Mutations in a nanobody against a Microcystis pentapeptide repeat protein

The target was a pentapeptide repeat-containing protein from Microcystis, possibly a single domain of it.

Target sequence: MTDADLSGADLNRVNLSGARLSRAHLIGAHLRRANLSGADLSRADLSGADLSDAILSGADLSDAYLTDADLSRANLEGTKMPEGWEFIVRDR

Starting nanobody, numbered sequentially along the chain: QVQLVESGGGLVQAGGSLRLSCAASGFTVSTKSMYWYRQAPGKEREWVAAILGRRGETRYADSVKGRFTISRDNAKNTVYLQMNSLKPEDTAVYYCNVNLKPSDGYKETYWGQGTQVTVSA

Folding the sequences together gives this model.
């Protein structure tokens, strides 16, 4: 799944726990309520993605792009977040 | 009421250009992420381009990169898709899209009715 092109994909409520999604293209992806716990999302482009209510606990978002992403009510416990993410996301 | 109206589609020969417009009402485009999608006959709708948030960063699907440009005119509350070097594979109905969040709710997805682009060989 490294470098996967999933931009615009409907992935609401899917189970992607532990997924290897480093450098994935997820621009505008629908990930509402998705389980991404422990996933490797390092360097992924999640700009514009809907991650509302997603489970991202323990996920690695180091160097990910989160421009205008919606992280409302997401579980971020233990998540590695990219620097400055709170000034870039649409909703938290 | 939120409304998106696409226009500018038509029939064009391969190698030609078209500019699509998406006129928005009920919200202001200047601060929102807005998207173009397309759907060819018998295929699933696929993402084409995005203009992201207030900063207006742009992203493109690999299949259109270098040929298509998304832009917006905030004064006209309109998003554009400039399509150059068109190929028969670009034939599809093109839709613009926004996802808006009421203050207490989840984002709701809004689509226009689409505009047909047909590229002849």
């Amino acid at each position: 799944m490294t470098d996967a092109d999933l931009s615009g994909a409907d992935l609401n409520r899917v189970n992607l726990s532990g997924a290897r999604l480093s450098r994935a293209h997820l621009i505008g992806a629908h990930l509402r309520r998705a389980n991404l716990s422990g996933a490797d999302l390092s360097r992924a482009d999640l700009s514009g993605a809907d991650l509302s209510d997603a489970i991202l606990s323990g996920a690695d978002l180091s160097d990910a792009y989160l421009t205008d992403a919606d992280l409302s009510r997401a579980n971020l416990e233990g998540t590695k977040m990219p620097e400055g993410w709170e000034f870039i996301v649409r909703d938290r | 009421q939120v409304q998106l109206v696409e226009s500018g589609g038509g029939l064009v020969q391969a190698g030609g250009s078209l500019r699509l417009s998406c006129a928005a009402s009920g919200f202001t485009v200047s601060t929102k992420s807005m998207y173009w999608y397309r759907q060819a006959p018998g295929k699933e709708r696929e993402w084409v381009a995005a203009i992201l948030g207030r900063r207006g960063e742009t992203r493109y699907a690999d299949s259109v990169k270098g040929r298509f440009t998304i832009s917006r005119d905030n004064a006209k509350n309109t998003v554009y898709l400039q399509m150059n070097s068109l190929k028969p594979e670009d034939t599809a109905v093109y839709y613009c899209n926004v996802n808006l969040k009421p203050s207490d709710g989840y984002k709701e997805t809004y689509w226009g009715q689409g505009t047909q682009v047909t590229v002849s060989a």

All structures and effects described here came from computational prediction, and none was measured.

The first variant carried Y35I in CDR1, where the tyrosine lay against target G28 and hydrogen-bonded to the backbone of target G48. The mutation was predicted to render the nanobody less potent at binding, so the starting design remained the current lead. The variant could not be placed on the target with confidence. Isoleucine is shorter and has no hydroxyl, so it probably lost both the hydrogen bond and the flat contact that a ring can make over glycine.

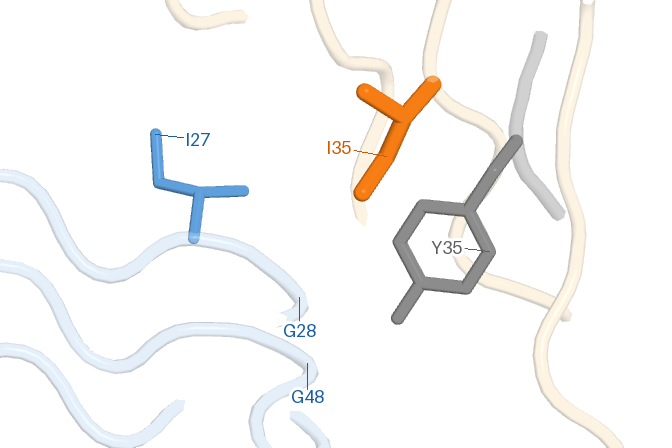
Binder Y35I near target I27, G28 and G48, with the old side chain in gray, the new one in orange and target residues in blue. Each close-up shows one of several predicted models, with close polar atoms joined by dashes; a bond that most other predictions lack is treated as absent in the text.

E57Y/K107N changed a CDR2 glutamate that grazed target T67 and a CDR3 lysine that rested on target D70. The pair underperformed the current lead in predicted binding and was dropped. No reliable binding geometry emerged. A bulky ring at 57 or the loss of positive charge near target D70 could have been responsible, but this variant could not separate the two.

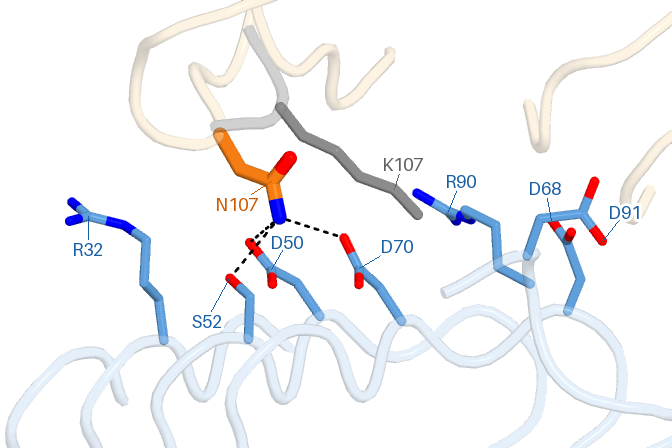
The K107N mutation of E57Y/K107N, with target residues including D50, D70 and R90.

K32Q replaced a CDR1 lysine that sat close to another positive charge, target R90. With this mutation, the target was expected to find the nanobody a tighter partner, and the variant became the current lead. The glutamine made only marginal contact with target R90, so the gain probably came from relief of charge repulsion.

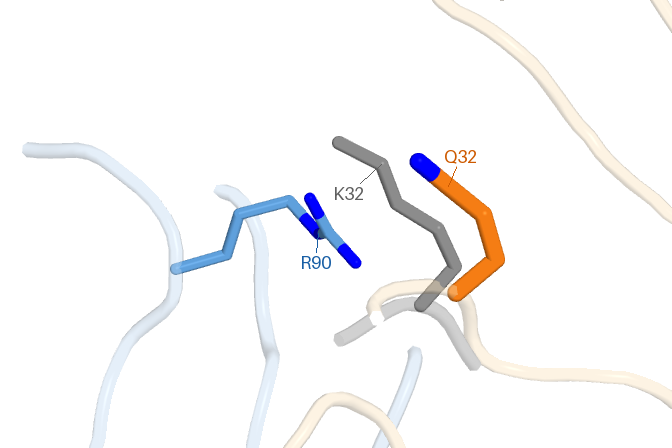
Binder K32Q beside target R90.

R59N altered a CDR2 arginine that lay against target I27, formed a salt bridge with target D45 and hydrogen-bonded to target S47. Computationally, this variant bound far less favorably than the current lead, and it was set aside. Its position on the target was uncertain. A short, neutral asparagine presumably could supply neither the reach nor the charge that let arginine serve all of those contacts.

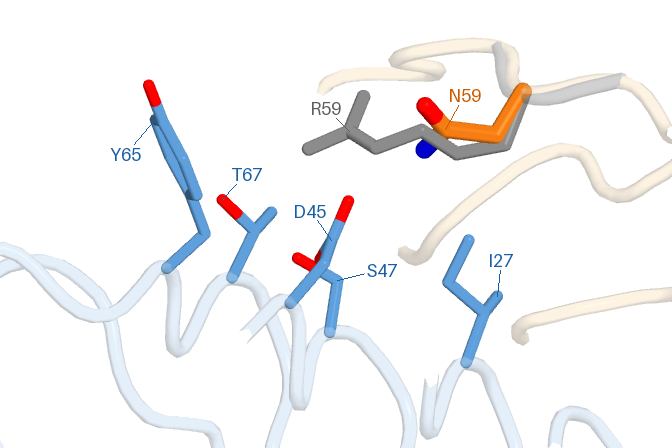
Binder R59N laid onto the current lead's pose, with target I27, D45, S47, Y65 and T67.

R59H/K107R changed the same arginine along with binder K107, which in the current lead touched target D50 and D70 and lay near the like charge of target R90. The pair was predicted to leave the nanobody a far poorer binder than the current lead and was not kept. There was no dependable model of the complex. Given R59N, losing the arginine at 59 was the likelier cause, although a contribution from K107R could not be excluded.

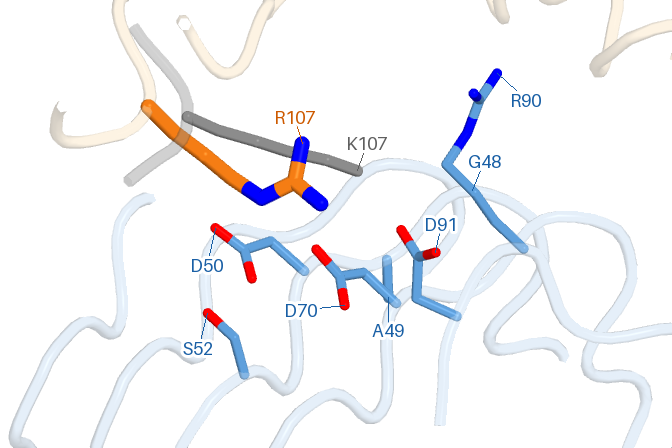
The K107R mutation of R59H/K107R laid onto the current lead's pose, with target residues including D50, D70 and R90.

L52Y exchanged a CDR2 leucine that sat against target S47. It rendered the nanobody far less potent in predicted binding, and the leucine stayed. The prediction did not settle on a trustworthy arrangement. The longer, rigid tyrosine may have been too large for the space that leucine occupied.

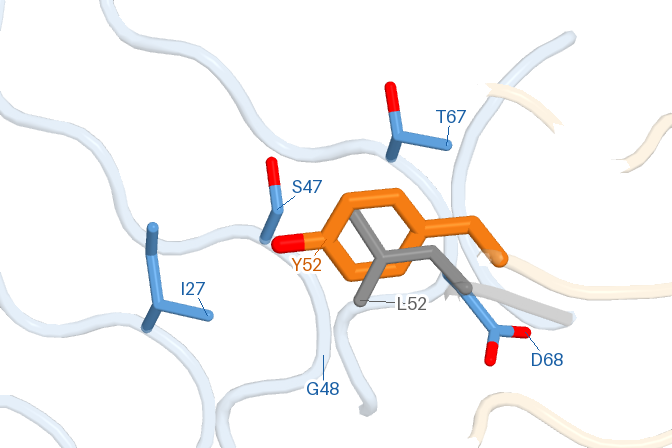
Binder L52Y with target I27, S47, G48, T67 and D68.

K107N was next made alone, removing the lysine that touched target D50 and D70 and lay near target R90. It roughly matched the current lead in the prediction and was not adopted. The asparagine hydrogen-bonded to target D50, D70 and R90 and remained packed against D50. These bonds may have just offset the lost attraction between lysine and the aspartates. The result also cast suspicion on E57Y in the earlier pair, although that variant still had lysine at 32.

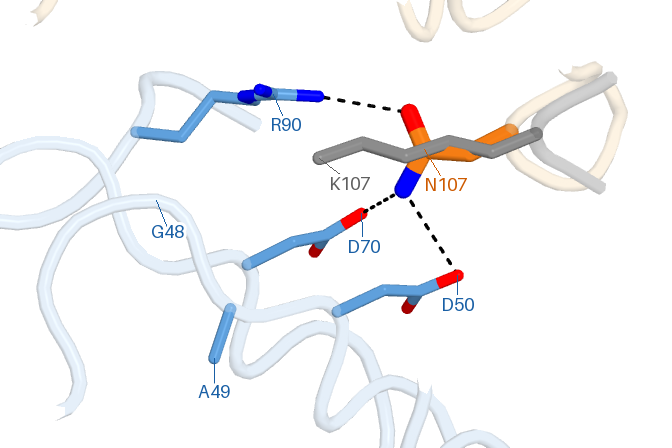
Binder K107N with target G48, A49, D50, D70 and R90.

A50L enlarged a CDR2 alanine that only brushed target I27. With leucine there, the target was expected to find the nanobody a much looser partner, so the alanine was retained. No convincing bound structure was obtained. Alanine's light contact did not necessarily mean spare room, and leucine probably crowded target I27 or the neighboring binder side chains.

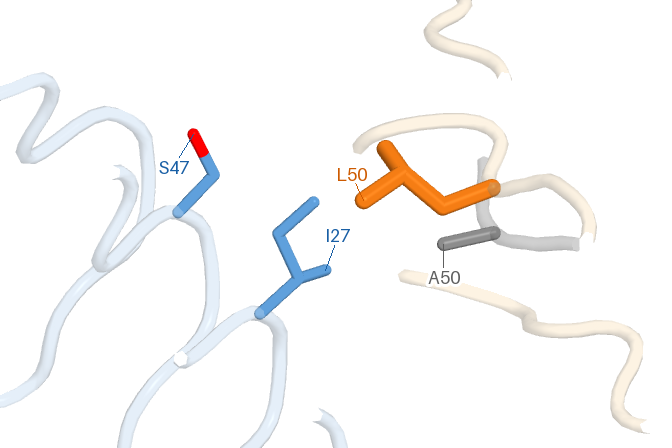
Binder A50L near target I27 and S47.

T109S removed a methyl group from a CDR3 threonine in faint contact with target H30. Computationally, the variant bound more favorably than the current lead and replaced it, giving K32Q/T109S. The serine touched target H30 just as lightly, so the local contacts did not explain the gain. Elsewhere, binder K107 was no longer close to target R90, which suggested that a small shift of the loop had eased a repulsion.

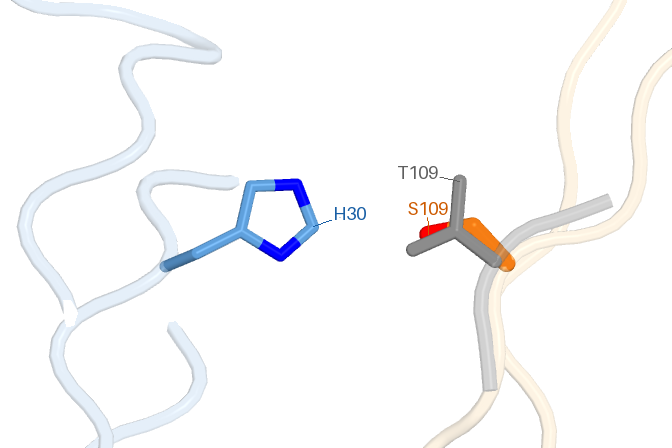
Binder T109S beside target H30.

K107N was then made in this new background, where the lysine still rested on target D50 and D70. Against the current lead, it was predicted to leave binding about unchanged, and it was not carried forward. The asparagine again packed against target D50 and hydrogen-bonded to D50, D70 and R90. However, the hydrogen bonds from the binder T31 backbone to target R90 and from binder Y106 to target D53 disappeared, so gains and losses may have cancelled.

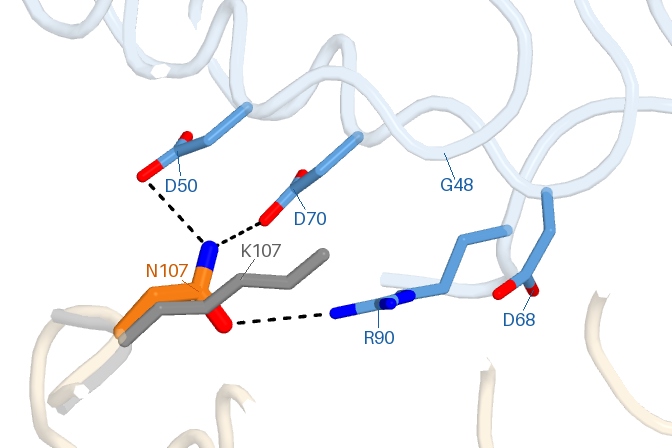
Binder K107N with target G48, D50, D68, D70 and R90.

N99H changed a CDR3 asparagine that also skimmed target H30. The mutation was predicted to render the nanobody far less potent at binding and was discarded. The new histidine did pack against target H30, but binder Y106 lost its hydrogen bond to target D53, and binder K107 was again near target R90. The ring seemed to gain its contact by disturbing the rest of CDR3.

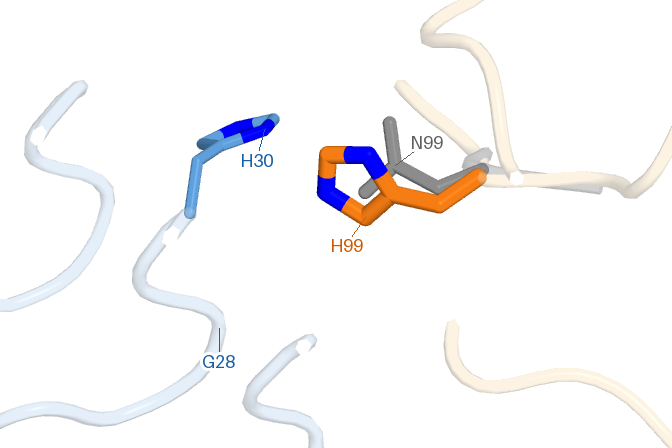
Binder N99H near target G28 and H30.

Q32D/K107N replaced the glutamine that grazed target R90 and the lysine that lay on target D50 and D70. The pair outperformed the current lead in predicted binding and was carried forward together with T109S. Binder D32 formed a salt bridge with target R90, while binder N107 hydrogen-bonded to target D50, D70 and R90. The binder T31 backbone lost its bond to target R90, and binder K101 lost a salt bridge with target D91. Since K107N alone had been neutral in the same background, the new salt bridge probably drove the gain, possibly with help from the asparagine.

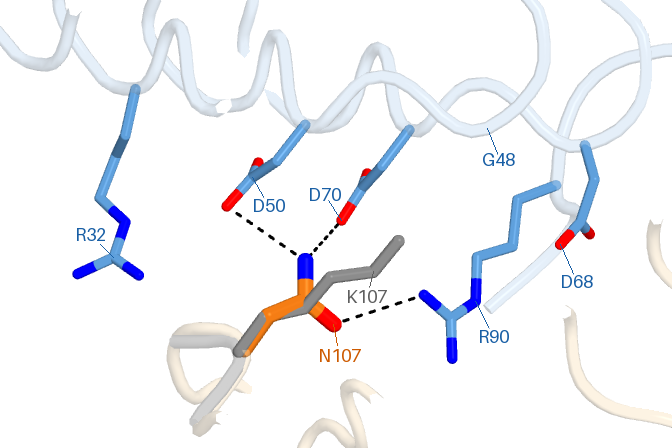
The K107N mutation of Q32D/K107N, with target residues including D50, D70 and R90.

K101R altered a CDR3 lysine that formed a salt bridge with target D70, hydrogen-bonded to target S72 and leaned on target R92. With arginine there, the target was expected to find the nanobody a looser partner, and the lysine was kept. The arginine preserved the bonds to target D70 and S72 and added one to the R92 backbone. It also came close to the positive charge of target R73, and binder N107 lost its hydrogen bond to target R90. Those costs apparently outweighed the added bond.

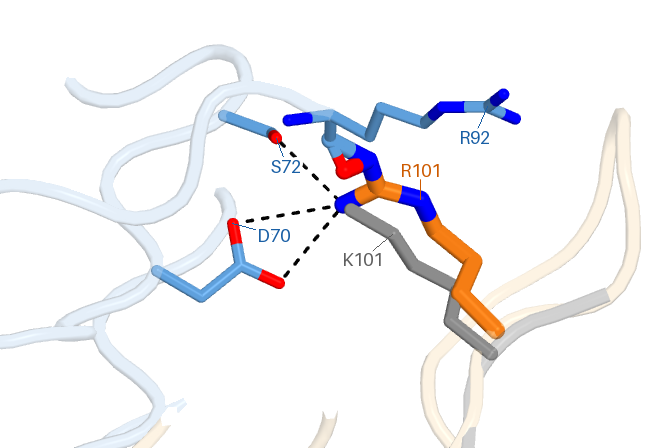
Binder K101R with target D70, S72 and R92.

N107K put lysine back in place of the asparagine that bonded to target D50, D70 and R90. Computationally, this variant bound less favorably than the current lead, which stayed in place. The lysine kept only the packing against target D50, although the binder T31 backbone regained its bond to target R90. Asparagine had thus tied with lysine when residue 32 was glutamine but was preferred when it was aspartate. Binder D32 and N107 may have cooperated in holding target R90.

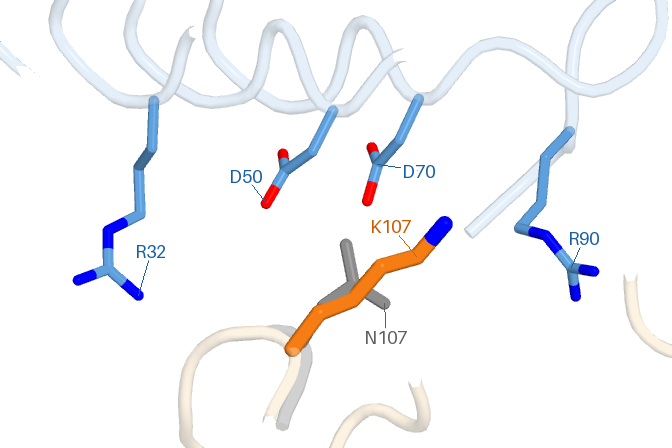
Binder N107K with target R32, D50, D70 and R90.

D32K restored the starting lysine in place of the aspartate paired with target R90. Against the current lead, it was predicted to leave the nanobody a poorer binder, and it was dropped. The lysine made no consistent contact with the target. Together with the earlier changes at this position, this suggested that target R90 favored a negative neighbor over a neutral one, and a neutral one over a positive one.

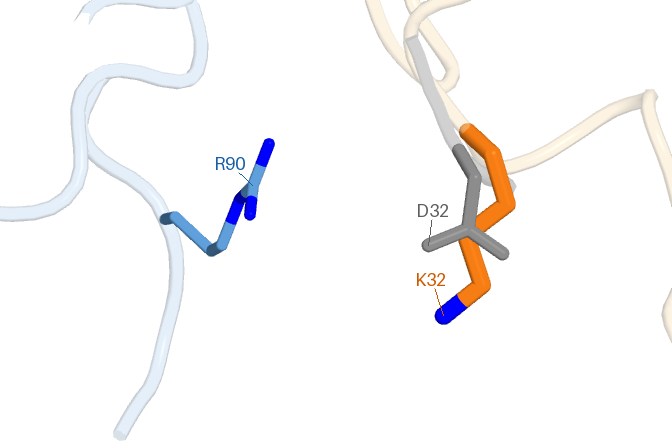
Binder D32K beside target R90.

S33H/S109T changed a CDR1 serine that hydrogen-bonded to target D68 and the CDR3 serine that brushed target H30. The pair fell far below the current lead in predicted binding and was not kept. Its placement on the target was too uncertain to interpret. Threonine at 109 had already fared worse than serine, and histidine at 33 may have added crowding and broken the bond to target D68, but their shares of the loss were not resolved.

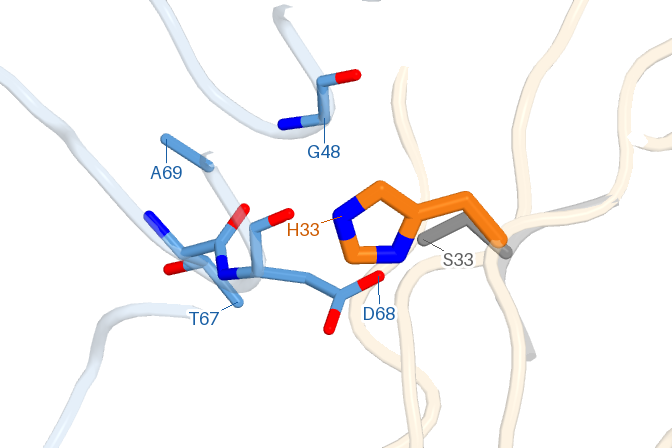
The S33H mutation of S33H/S109T laid onto the current lead's pose, with target G48, T67, D68 and A69.

The best design overall was K32D/K107N/T109S. It was predicted to bind far better than the starting nanobody, and its interface was modelled with moderate confidence.

Final sequence: QVQLVESGGGLVQAGGSLRLSCAASGFTVSTDSMYWYRQAPGKEREWVAAILGRRGETRYADSVKGRFTISRDNAKNTVYLQMNSLKPEDTAVYYCNVNLKPSDGYNESYWGQGTQVTVSA

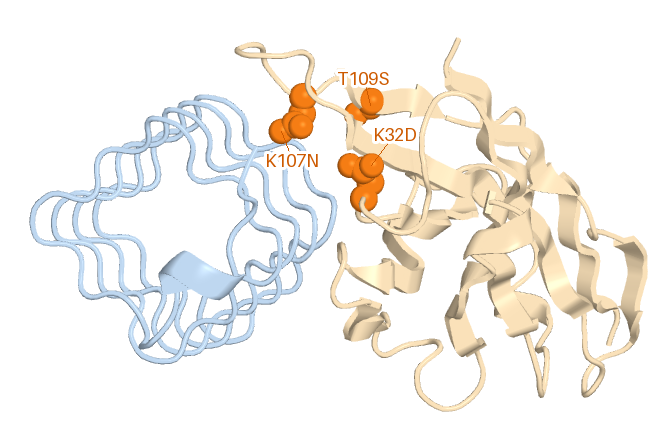
The whole final complex, with the target in pale blue, the binder in pale orange and the side chains that differ from the start as orange spheres.

Overall, the predictions favored a binder that matched the target's charges site by site. Target R90 was best met by an aspartate at binder position 32, together with an asparagine at 107 that also bonded to target D50 and D70. The acidic sites suited long, positive side chains, with binder R59 on target D45 and binder K101 on target D70. Binder Y35 and L52 covered the small target residues G28, S47 and G48, and binder S33 bonded to target D68. Binder Y37, W47 and Y106 added aromatic packing, although they were never varied.

The predictions disfavored lysine at binder position 32, arginine at 101 near target R73, and the tested replacements of binder R59 and Y35. They also went against added bulk, with large losses at binder positions 50, 52 and 99 and a preference for serine over threonine at 109. Where a binder side chain touched this target only lightly, a larger one was not favored, and the gains came from a better charge match or a smaller residue.